# Fitting a helical minibinder to an SMI1/KNR4 family protein

The starting design is a helical minibinder of 69 residues, and it has no reliably predicted way of sitting on its target, an SMI1/KNR4 family protein from Bacilli. All structures and binding effects described here are computed, and none has been measured.

Target sequence: MNNIDSIMSKYNKQQVSKIKDFLLSEIDSDNIEETIDFVKSNNQEKMGKFQDILYDGGIYSGLFIEGNQYLISSSNRKVLIIDAVSEENGLDKELTRIECSLEDFTFLLRNIKDVLRYEEF

Starting binder: MSEEEYEIAYFIIKKILRGVWSIFLQTGNLDLVFKILKELAEYYKGSEEEEIFEKELKSFLKNVKKRIQ

Co-folded model of the target and the binder:
């Protein structure tokens, strides 16, 4: 089975749109493997105990990679994608945060062009 | 520059650029965005932080271009 359909079936339409927005906003298709390696090397388990990514007083706390709009946190072979701009504008974390496995994250990046073209009919 | 000073400079630059990205999303006004980025480039010109800013700016502009296509 095509892994894109399998992965996206785990998410509602707003979440699929957020994943695509993240890829379009933050991922350089010329540096896919370097990005994957960077996310793996910044795993919270490798660098210490897991810490929640909290937003308070205009500041995020926790271990994360900071992009222009999104934050990426990796822990326990999972990846948390956070739309920091939307959270700073008051949207609830249920609407701004996407969790996926490290395996799914890796697949999405490696297949970014096909993922960006993916349509739920 | 010490490692601590580098990390502080990097944090500040990323926070500033996230603000510009938010302006880009809210307005869609590329002329405003580029004007702000030009002023920031002038601010960092000749500073110890210039190399960090130019690297992050290059990545930022690549992502702006990708999003408007």
């Amino acid at each position: 089975m095509n892994n894109i359909d399998s992965i996206m079936s785990k998410y509602n339409k707003q979440q699929v749109s957020k994943i695509k927005d993240f890829l379009l906003s933050e991922i350089d298709s010329d540096n896919i493997e370097e990005t994957i390696d960077f996310v793996k090397s910044n795993n919270q388990e490798k660098m210490g105990k897991f810490q929640d990514i909290l937003y308070d007083g205009g500041i995020y706390s926790g271990l994360f990679i900071e992009g222009n709009q999104y934050l990426i946190s990796s822990s326990n072979r999972k990846v948390l994608i956070i739309d920091a701009v939307s959270e700073e504008n008051g949207l609830d974390k249920e609407l701004t945060r996407i969790e996926c496995s490290l395996e799914d994250f890796t697949f999405l990046l490696r297949n970014i062009k096909d993922v960006l073209r993916y349509e739920e009919f | 520059m010490s490692e601590e000073e580098y990390e502080i400079a990097y944090f500040i630059i990323k926070k500033i650029l996230r603000g510009v990205w938010s302006i880009f999303l809210q307005t869609g006004n590329l002329d405003l965005v580029f004007k702000i980025l030009k002023e920031l480039a002038e601010y960092y010109k000749g500073s110890e932080e210039e190399e960090i800013f130019e690297k992050e700016l290059k990545s930022f502009l690549k992502n702006v271009k990708k999003r408007i296509q």

Each step makes a few substitutions in the parent, meaning the best binder so far.

## The binder's first and third helices

Q: What does Arg18→Leu/Phe60→Pro do?

A: It is expected to hurt. Helix 1 loses a positive charge and helix 3 gains a proline, which tends to disrupt helices. Neither design settles on the target, so contacts cannot explain the drop.

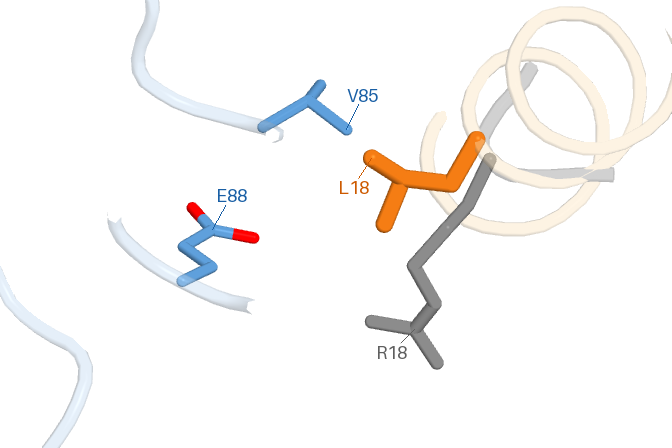
Arg18→Leu near target Val85 and Glu88, with the old binder overlaid on the new pose, the old side chain gray, the new one orange and target residues blue. The close-ups each come from a single predicted structure, whose polar contacts are dashed; the text follows the consensus of the predictions, so the two can differ.

Q: How does Trp21→Ser/Lys66→Phe fare?

A: It scores below the parent. A large aromatic ring leaves helix 1 and another replaces a charge on helix 3, while the binder's placement stays uncertain.

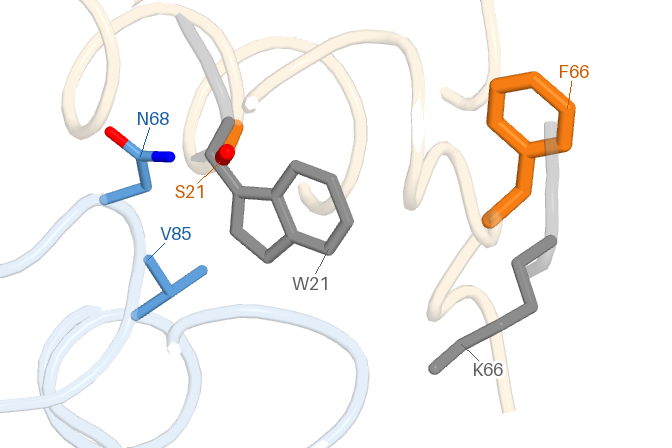
Trp21→Ser/Lys66→Phe with target Asn68 and Val85, the old binder overlaid on the new pose.

Q: What about Lys15→Glu/Arg18→Lys/Lys66→Ile?

A: This is expected to hurt. The binder becomes more negative, which may suit an acidic target poorly, though there is no dependable pose to check that against.

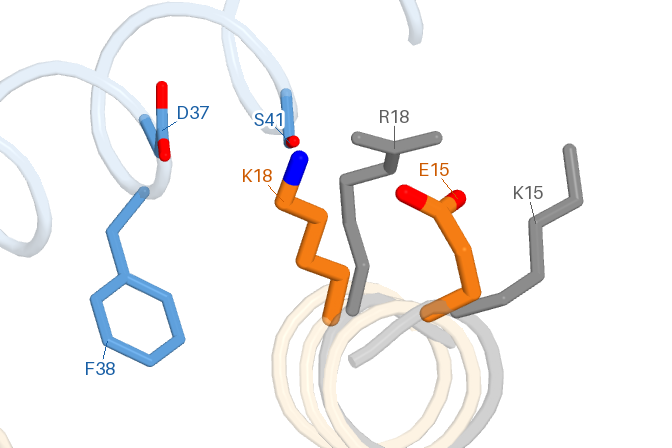
Lys15→Glu/Arg18→Lys with target Asp37, Phe38 and Ser41, the old binder overlaid on the new pose.

Q: What comes of Trp21→Gln/Lys66→Met?

A: The variant scores below the parent. Binder position 21 turns polar and position 66 loses its charge, with no clear placement emerging.

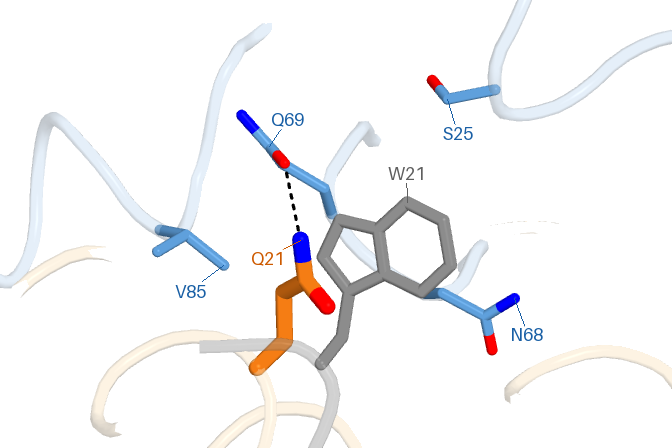
Trp21→Gln with target Ser25, Asn68, Gln69 and Val85.

Q: How does Phe11→Pro/Lys14→Asn compare?

A: It scores about level and is not kept. Even a proline in helix 1 makes little difference, perhaps because there is no established interface to spoil.

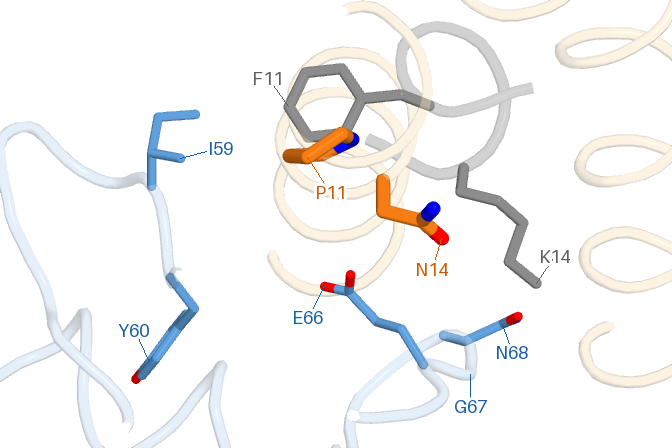
Phe11→Pro/Lys14→Asn with target Ile59, Tyr60, Glu66 and Asn68.

Q: And Lys14→Arg/Phe60→Leu/Arg67→Glu?

A: Together they are expected to hurt. The charge reversal at binder position 67 is the sharpest chemical change, but the pose is unresolved and the cause cannot be singled out.

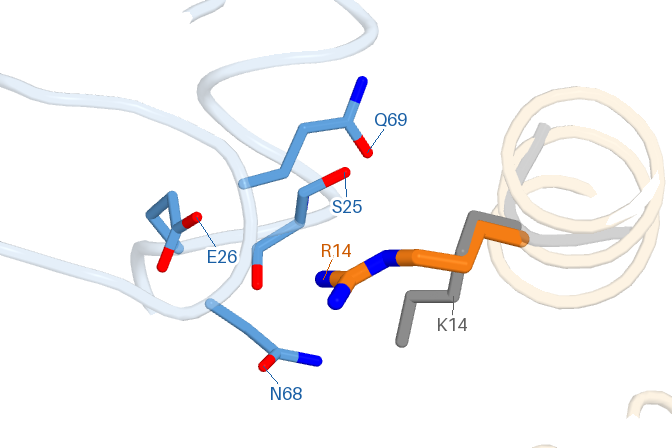
Lys14→Arg with target Ser25, Glu26, Asn68 and Gln69, the old binder overlaid on the new pose.

Q: What happens with Arg18→Leu/Lys62→Arg?

A: It scores below the parent, again without a trustworthy pose. The lysine swap preserves charge, so losing binder Arg18 is the likelier cause.

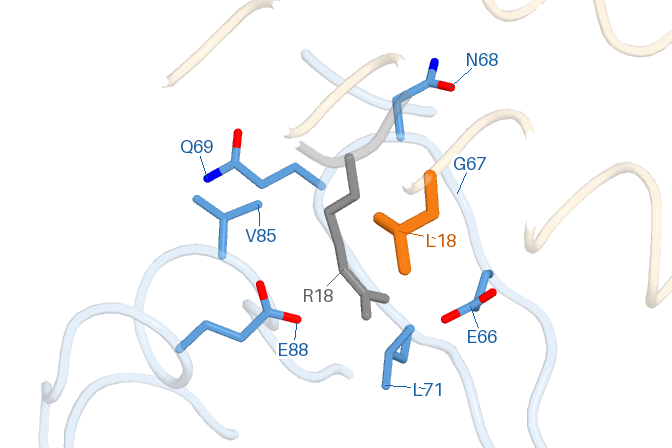
Arg18→Leu with target Glu66, Gln69, Val85 and Glu88.

Q: Where does Arg18→His/Arg67→Ile land?

A: It lands below the parent. Helices 1 and 3 each give up an arginine, and the placement remains too uncertain to say what those touched.

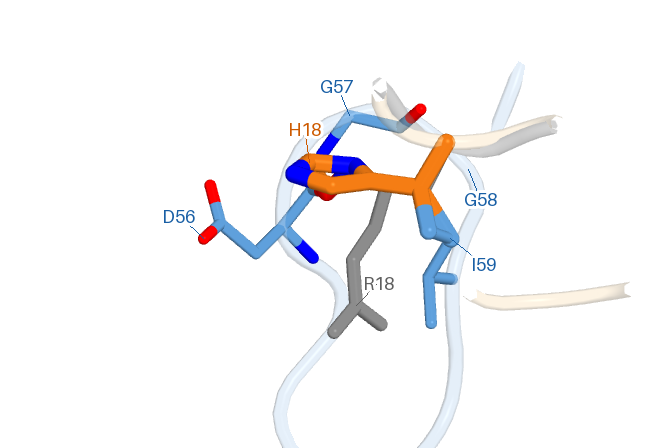
Arg18→His with target Asp56 through Ile59, the old binder overlaid on the new pose.

## Along the first helix and its neighbours

Q: What is the effect of Leu17→Met/Gln26→Arg?

A: Little change is expected, and the parent stays. A hydrophobic swap and an added charge on helix 1 leave the pose undecided.

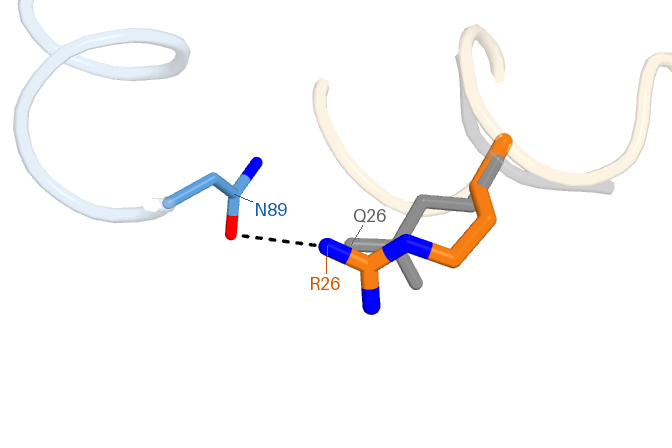
Gln26→Arg with target Asn89.

Q: How about Glu39→Lys/Ser59→Asn?

A: It scores about the same and is set aside. Binder Lys39, on helix 2, makes no lasting contact, while Asn59 on helix 3 only grazes target Asn68.

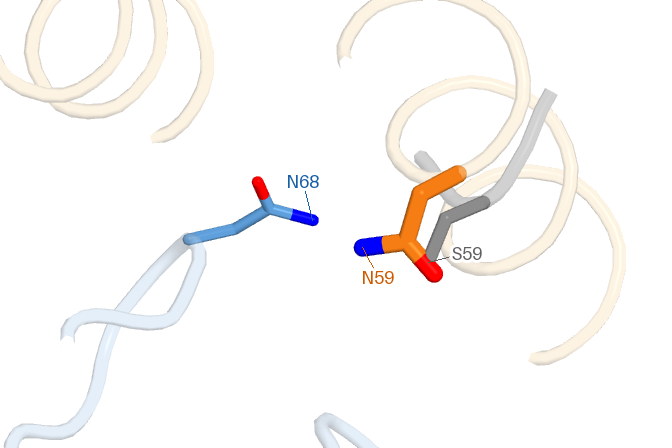
Ser59→Asn with target Asn68.

Q: What does Phe11→Tyr/Trp21→Met/Ser22→Met do?

A: It is expected to help greatly, and becomes the parent. Where the start had no settled pose, helix 1 now has defined contacts. Binder Tyr11 rests against target Ile59 and hydrogen-bonds to the backbone of target Gly58. Both methionines lie against target Val85, and Met22 also reaches target Asn89.

Tyrosine adds a hydroxyl that phenylalanine lacks, and flexible methionine may fit around the valine better than rigid tryptophan. The substitutions arrive together, so none can claim the gain alone.

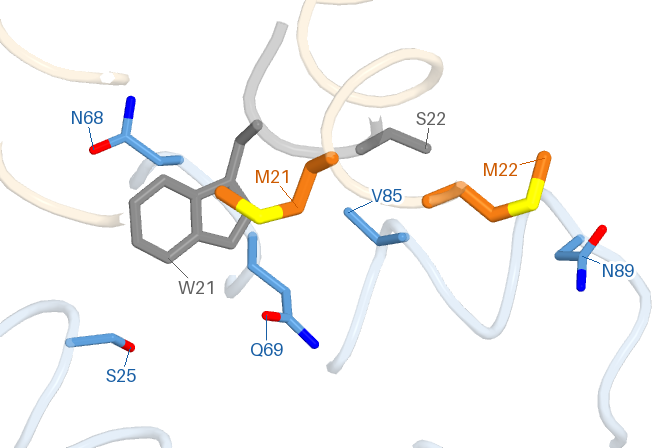
Trp21→Met/Ser22→Met with target Asn68, Gln69, Val85 and Asn89.

Q: What follows from Met22→Gly/Ile23→Val?

A: It scores above the parent, and both substitutions carry forward. Binder Gly22 only brushes target Val85 and Asn89, where methionine had packed, and position 23 makes no steady contact either way. On helix 3, however, binder Ser59 and Phe60 gain backbone hydrogen bonds with target Asn68. Removing bulk may let the binder settle so that this helix meets the target loop.

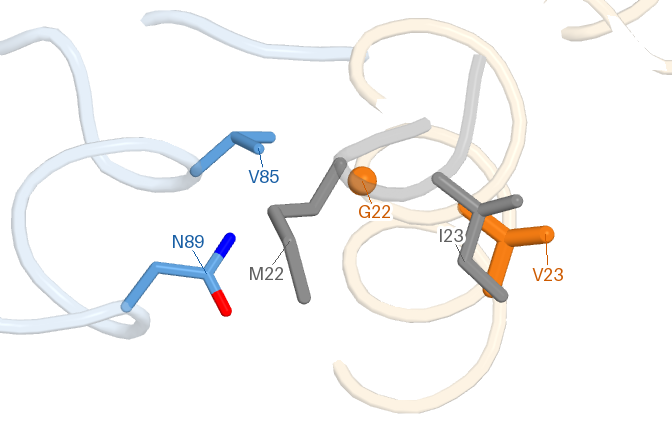
Met22→Gly/Ile23→Val with target Val85 and Asn89.

## The target loops around Glu66 and Asp28

Q: How does Tyr10→Arg/Lys66→Phe fare?

A: It scores far below the parent, and the pose becomes unreliable. Binder Tyr10 had only skimmed target Glu66. Binder Lys66 had done much more, lying against target Ser25, hydrogen-bonding to the Ile27 backbone and forming a salt bridge with Asp28. A phenylalanine side chain can make neither polar interaction, which makes it the likelier culprit.

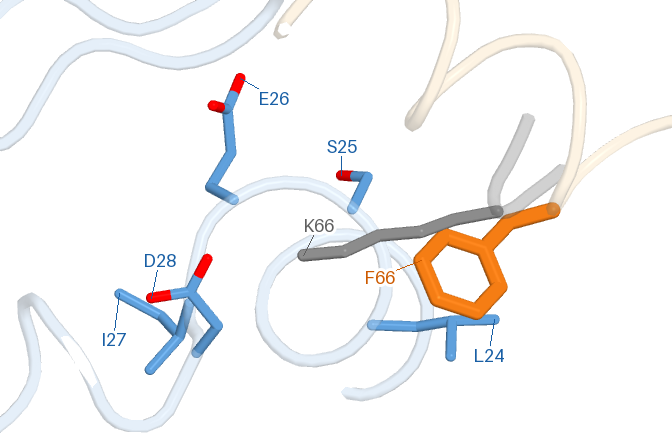
Lys66→Phe with target Leu24 through Asp28.

Q: What about Ile8→Lys/Tyr11→His?

A: This is expected to help, and gives the new parent. Binder position 11 trades packing against target Ile59 for a hydrogen bond to target Glu66, a natural partner for histidine's ring NH. Position 8 has no steady contact before or after, though lysine may complement the target's overall negative charge.

The surroundings shift too. Binder Tyr10 gains a hydrogen bond to the target's Glu66 backbone, and binder Lys14 and Arg18 now lean on target Gly67 and Gln69 respectively. These gains apparently outweigh losing binder Lys15's salt bridge to target Glu88 and binder Phe60's backbone bond to target Asn68.

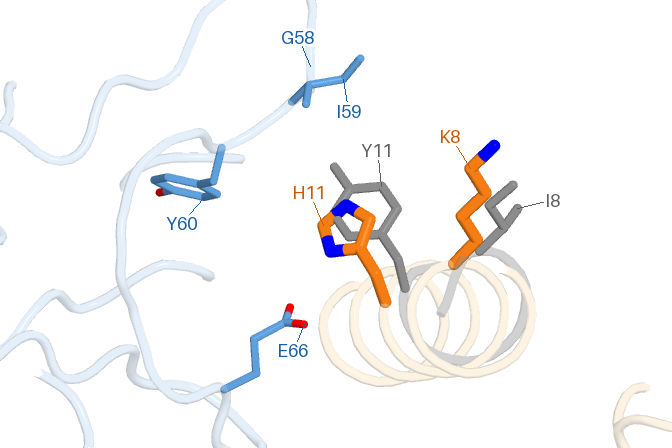
Ile8→Lys/Tyr11→His with target Gly58, Ile59, Tyr60 and Glu66.

Q: What comes of Lys14→Gln/Lys66→Leu/Arg67→Ala?

A: It is expected to hurt badly, and no dependable pose survives. In the parent, binder Lys14 lies along target Glu66 and Gly67 and hydrogen-bonds to Asn68. Binder Lys66 holds target Ser25 and the Ile27 backbone. Binder Arg67 forms a salt bridge with target Asp21 and hydrogen bonds with Ser25 and Gln69. Stripping these charges probably loosens both helices at once.

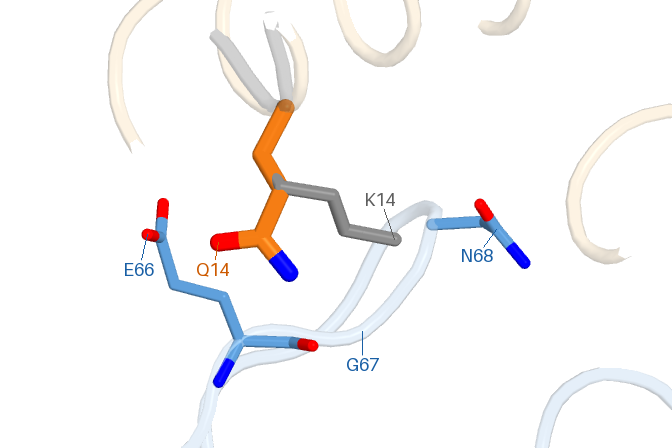
Lys14→Gln with target Glu66, Gly67 and Asn68, the variant overlaid on the parent's pose.

Q: How does Tyr10→Thr/Lys14→Ala/Lys15→Ser compare?

A: It scores below the parent. Binder Thr10 loses tyrosine's bond to the target's Glu66 backbone, and Ala14 still touches that glutamate but no longer reaches target Gly67 or Asn68. Binder Ser15 merely grazes target Gly58 and Glu66, where lysine had bonded to the Gly58 backbone.

Binder Arg18 gains packing against target Glu88, but binder Ser59 loses its backbone bond to target Asn68. The new side chains seem too short to reach these loops well.

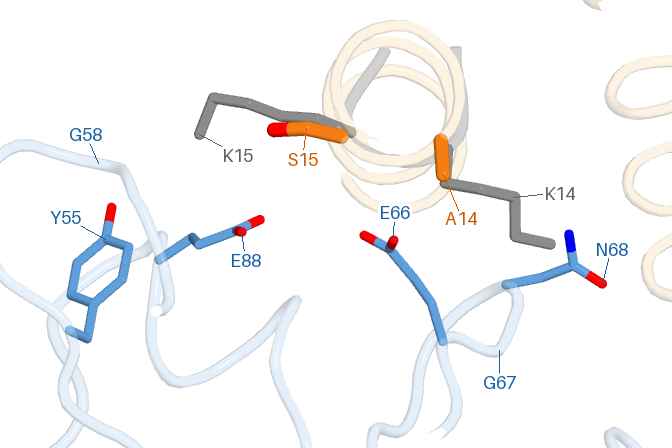
Lys14→Ala/Lys15→Ser with target Gly58, Glu66, Gly67 and Asn68.

Q: And Lys14→Leu/Lys62→His?

A: The pair is expected to hurt. Binder Leu14 keeps contact with target Glu66 but gives up Gly67 and, lacking a polar tip, the hydrogen bond to Asn68. At binder position 62, a salt bridge to target Asp28 becomes a hydrogen bond. Binder Tyr10 also loses its bond to the target backbone, while Lys66 gains one at target Ser25. Either missing lysine could account for the drop.

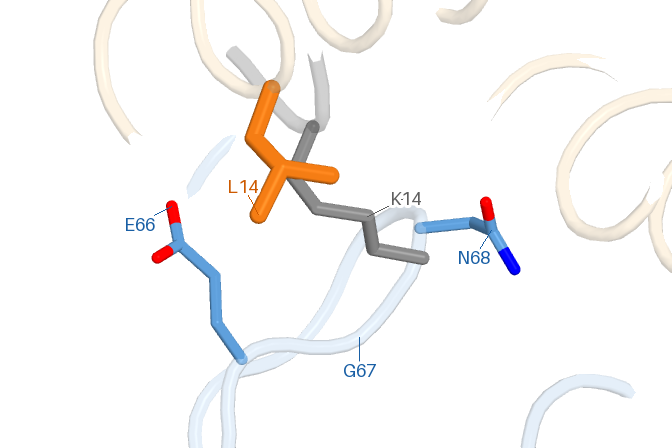
Lys14→Leu with target Glu66, Gly67 and Asn68.

Q: What happens with Tyr10→Lys/His11→Arg?

A: It scores about even, so the parent stays. Binder Lys10 lets go of the target, and Arg11 leaves target Glu66 to bond with the Tyr60 backbone and rest on Phe64. Binder Lys14 exchanges its contacts with target Gly67 and Asn68 for a bond to the Glu66 backbone. Binder Arg18 shifts its packing from target Gln69 to Glu88. Gains and losses appear to cancel, suggesting that this patch accepts more than one polar arrangement.

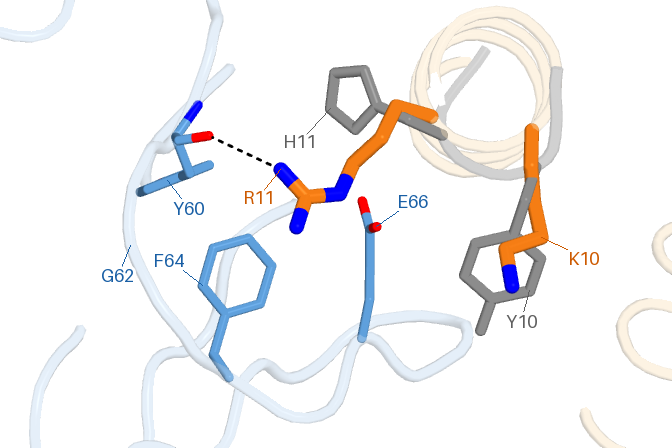
Tyr10→Lys/His11→Arg with target Tyr60, Gly62, Phe64 and Glu66.

## The third helix and target Ser25

Q: What does Phe60→Leu/Asn63→Gln/Arg67→Thr do?

A: It scores far below the parent. Binder Leu60 sits more fully against target Asn68 than phenylalanine did. Binder Gln63 still lies against target Ser25 and Asn68, replacing a hydrogen bond to the Ser25 backbone with bonds to Glu26 and Asn68.

Binder Thr67, however, loses arginine's links to target Asp21, Ser25 and Gln69, and binder Lys66 stops packing against Ser25. Threonine is short and uncharged, so the lost arginine is the most plausible cause, although it is never tested alone.

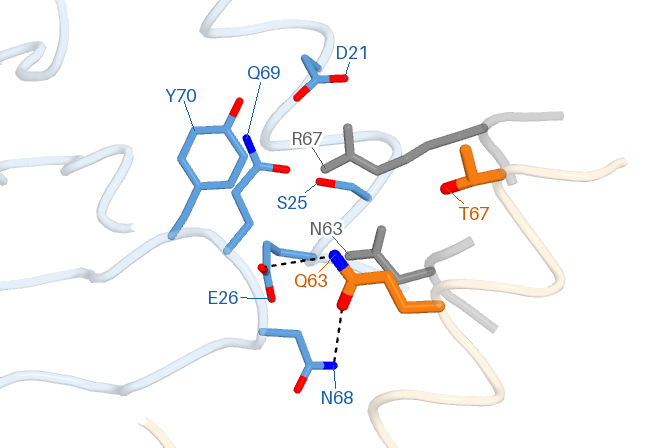
Asn63→Gln/Arg67→Thr with target Asp21, Ser25, Glu26, Asn68 and Gln69.

## The interface as a whole

The best design carries Ile8→Lys/Phe11→His/Trp21→Met/Ser22→Gly/Ile23→Val. It scores far above the start, and its interface is predicted with confidence.

Final binder: MSEEEYEKAYHIIKKILRGVMGVFLQTGNLDLVFKILKELAEYYKGSEEEEIFEKELKSFLKNVKKRIQ

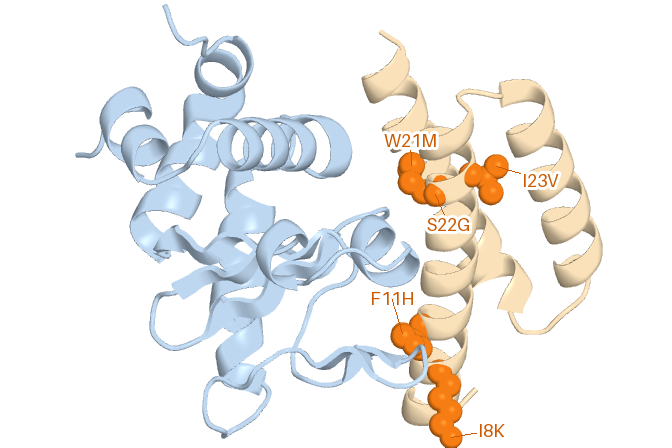
The whole final complex, with the target pale blue, the binder pale orange and side chains that differ from the start as orange spheres.

The predictions favor a largely polar, positively charged face built from helices 1 and 3. On helix 1, Arg18 forms salt bridges with target Glu66 and Glu88 while lying across Asn68, Gln69, Ala84 and Val85. Long, polar-tipped side chains at binder positions 14 and 15 reach the target's loops. Binder Tyr10 and His11 hydrogen-bond to target Glu66, though a lysine and arginine pair does about as well there. Facing target Val85, the favored combination is a flexible hydrophobic residue at binder position 21 and minimal bulk at 22.

On helix 3, Ser59 and Asn63 supply hydrogen bonds to target Asn68 and Ser25 respectively. Binder Lys62 and Arg67 pair with target Asp28 and Asp21, and binder Lys66 reaches the backbone of target Ile27.

The predictions argue against short or greasy replacements for these basic residues. Every step that replaces binder Arg18, Lys66 or Arg67 scores below its parent, always alongside other substitutions, so these look like the first side chains to preserve.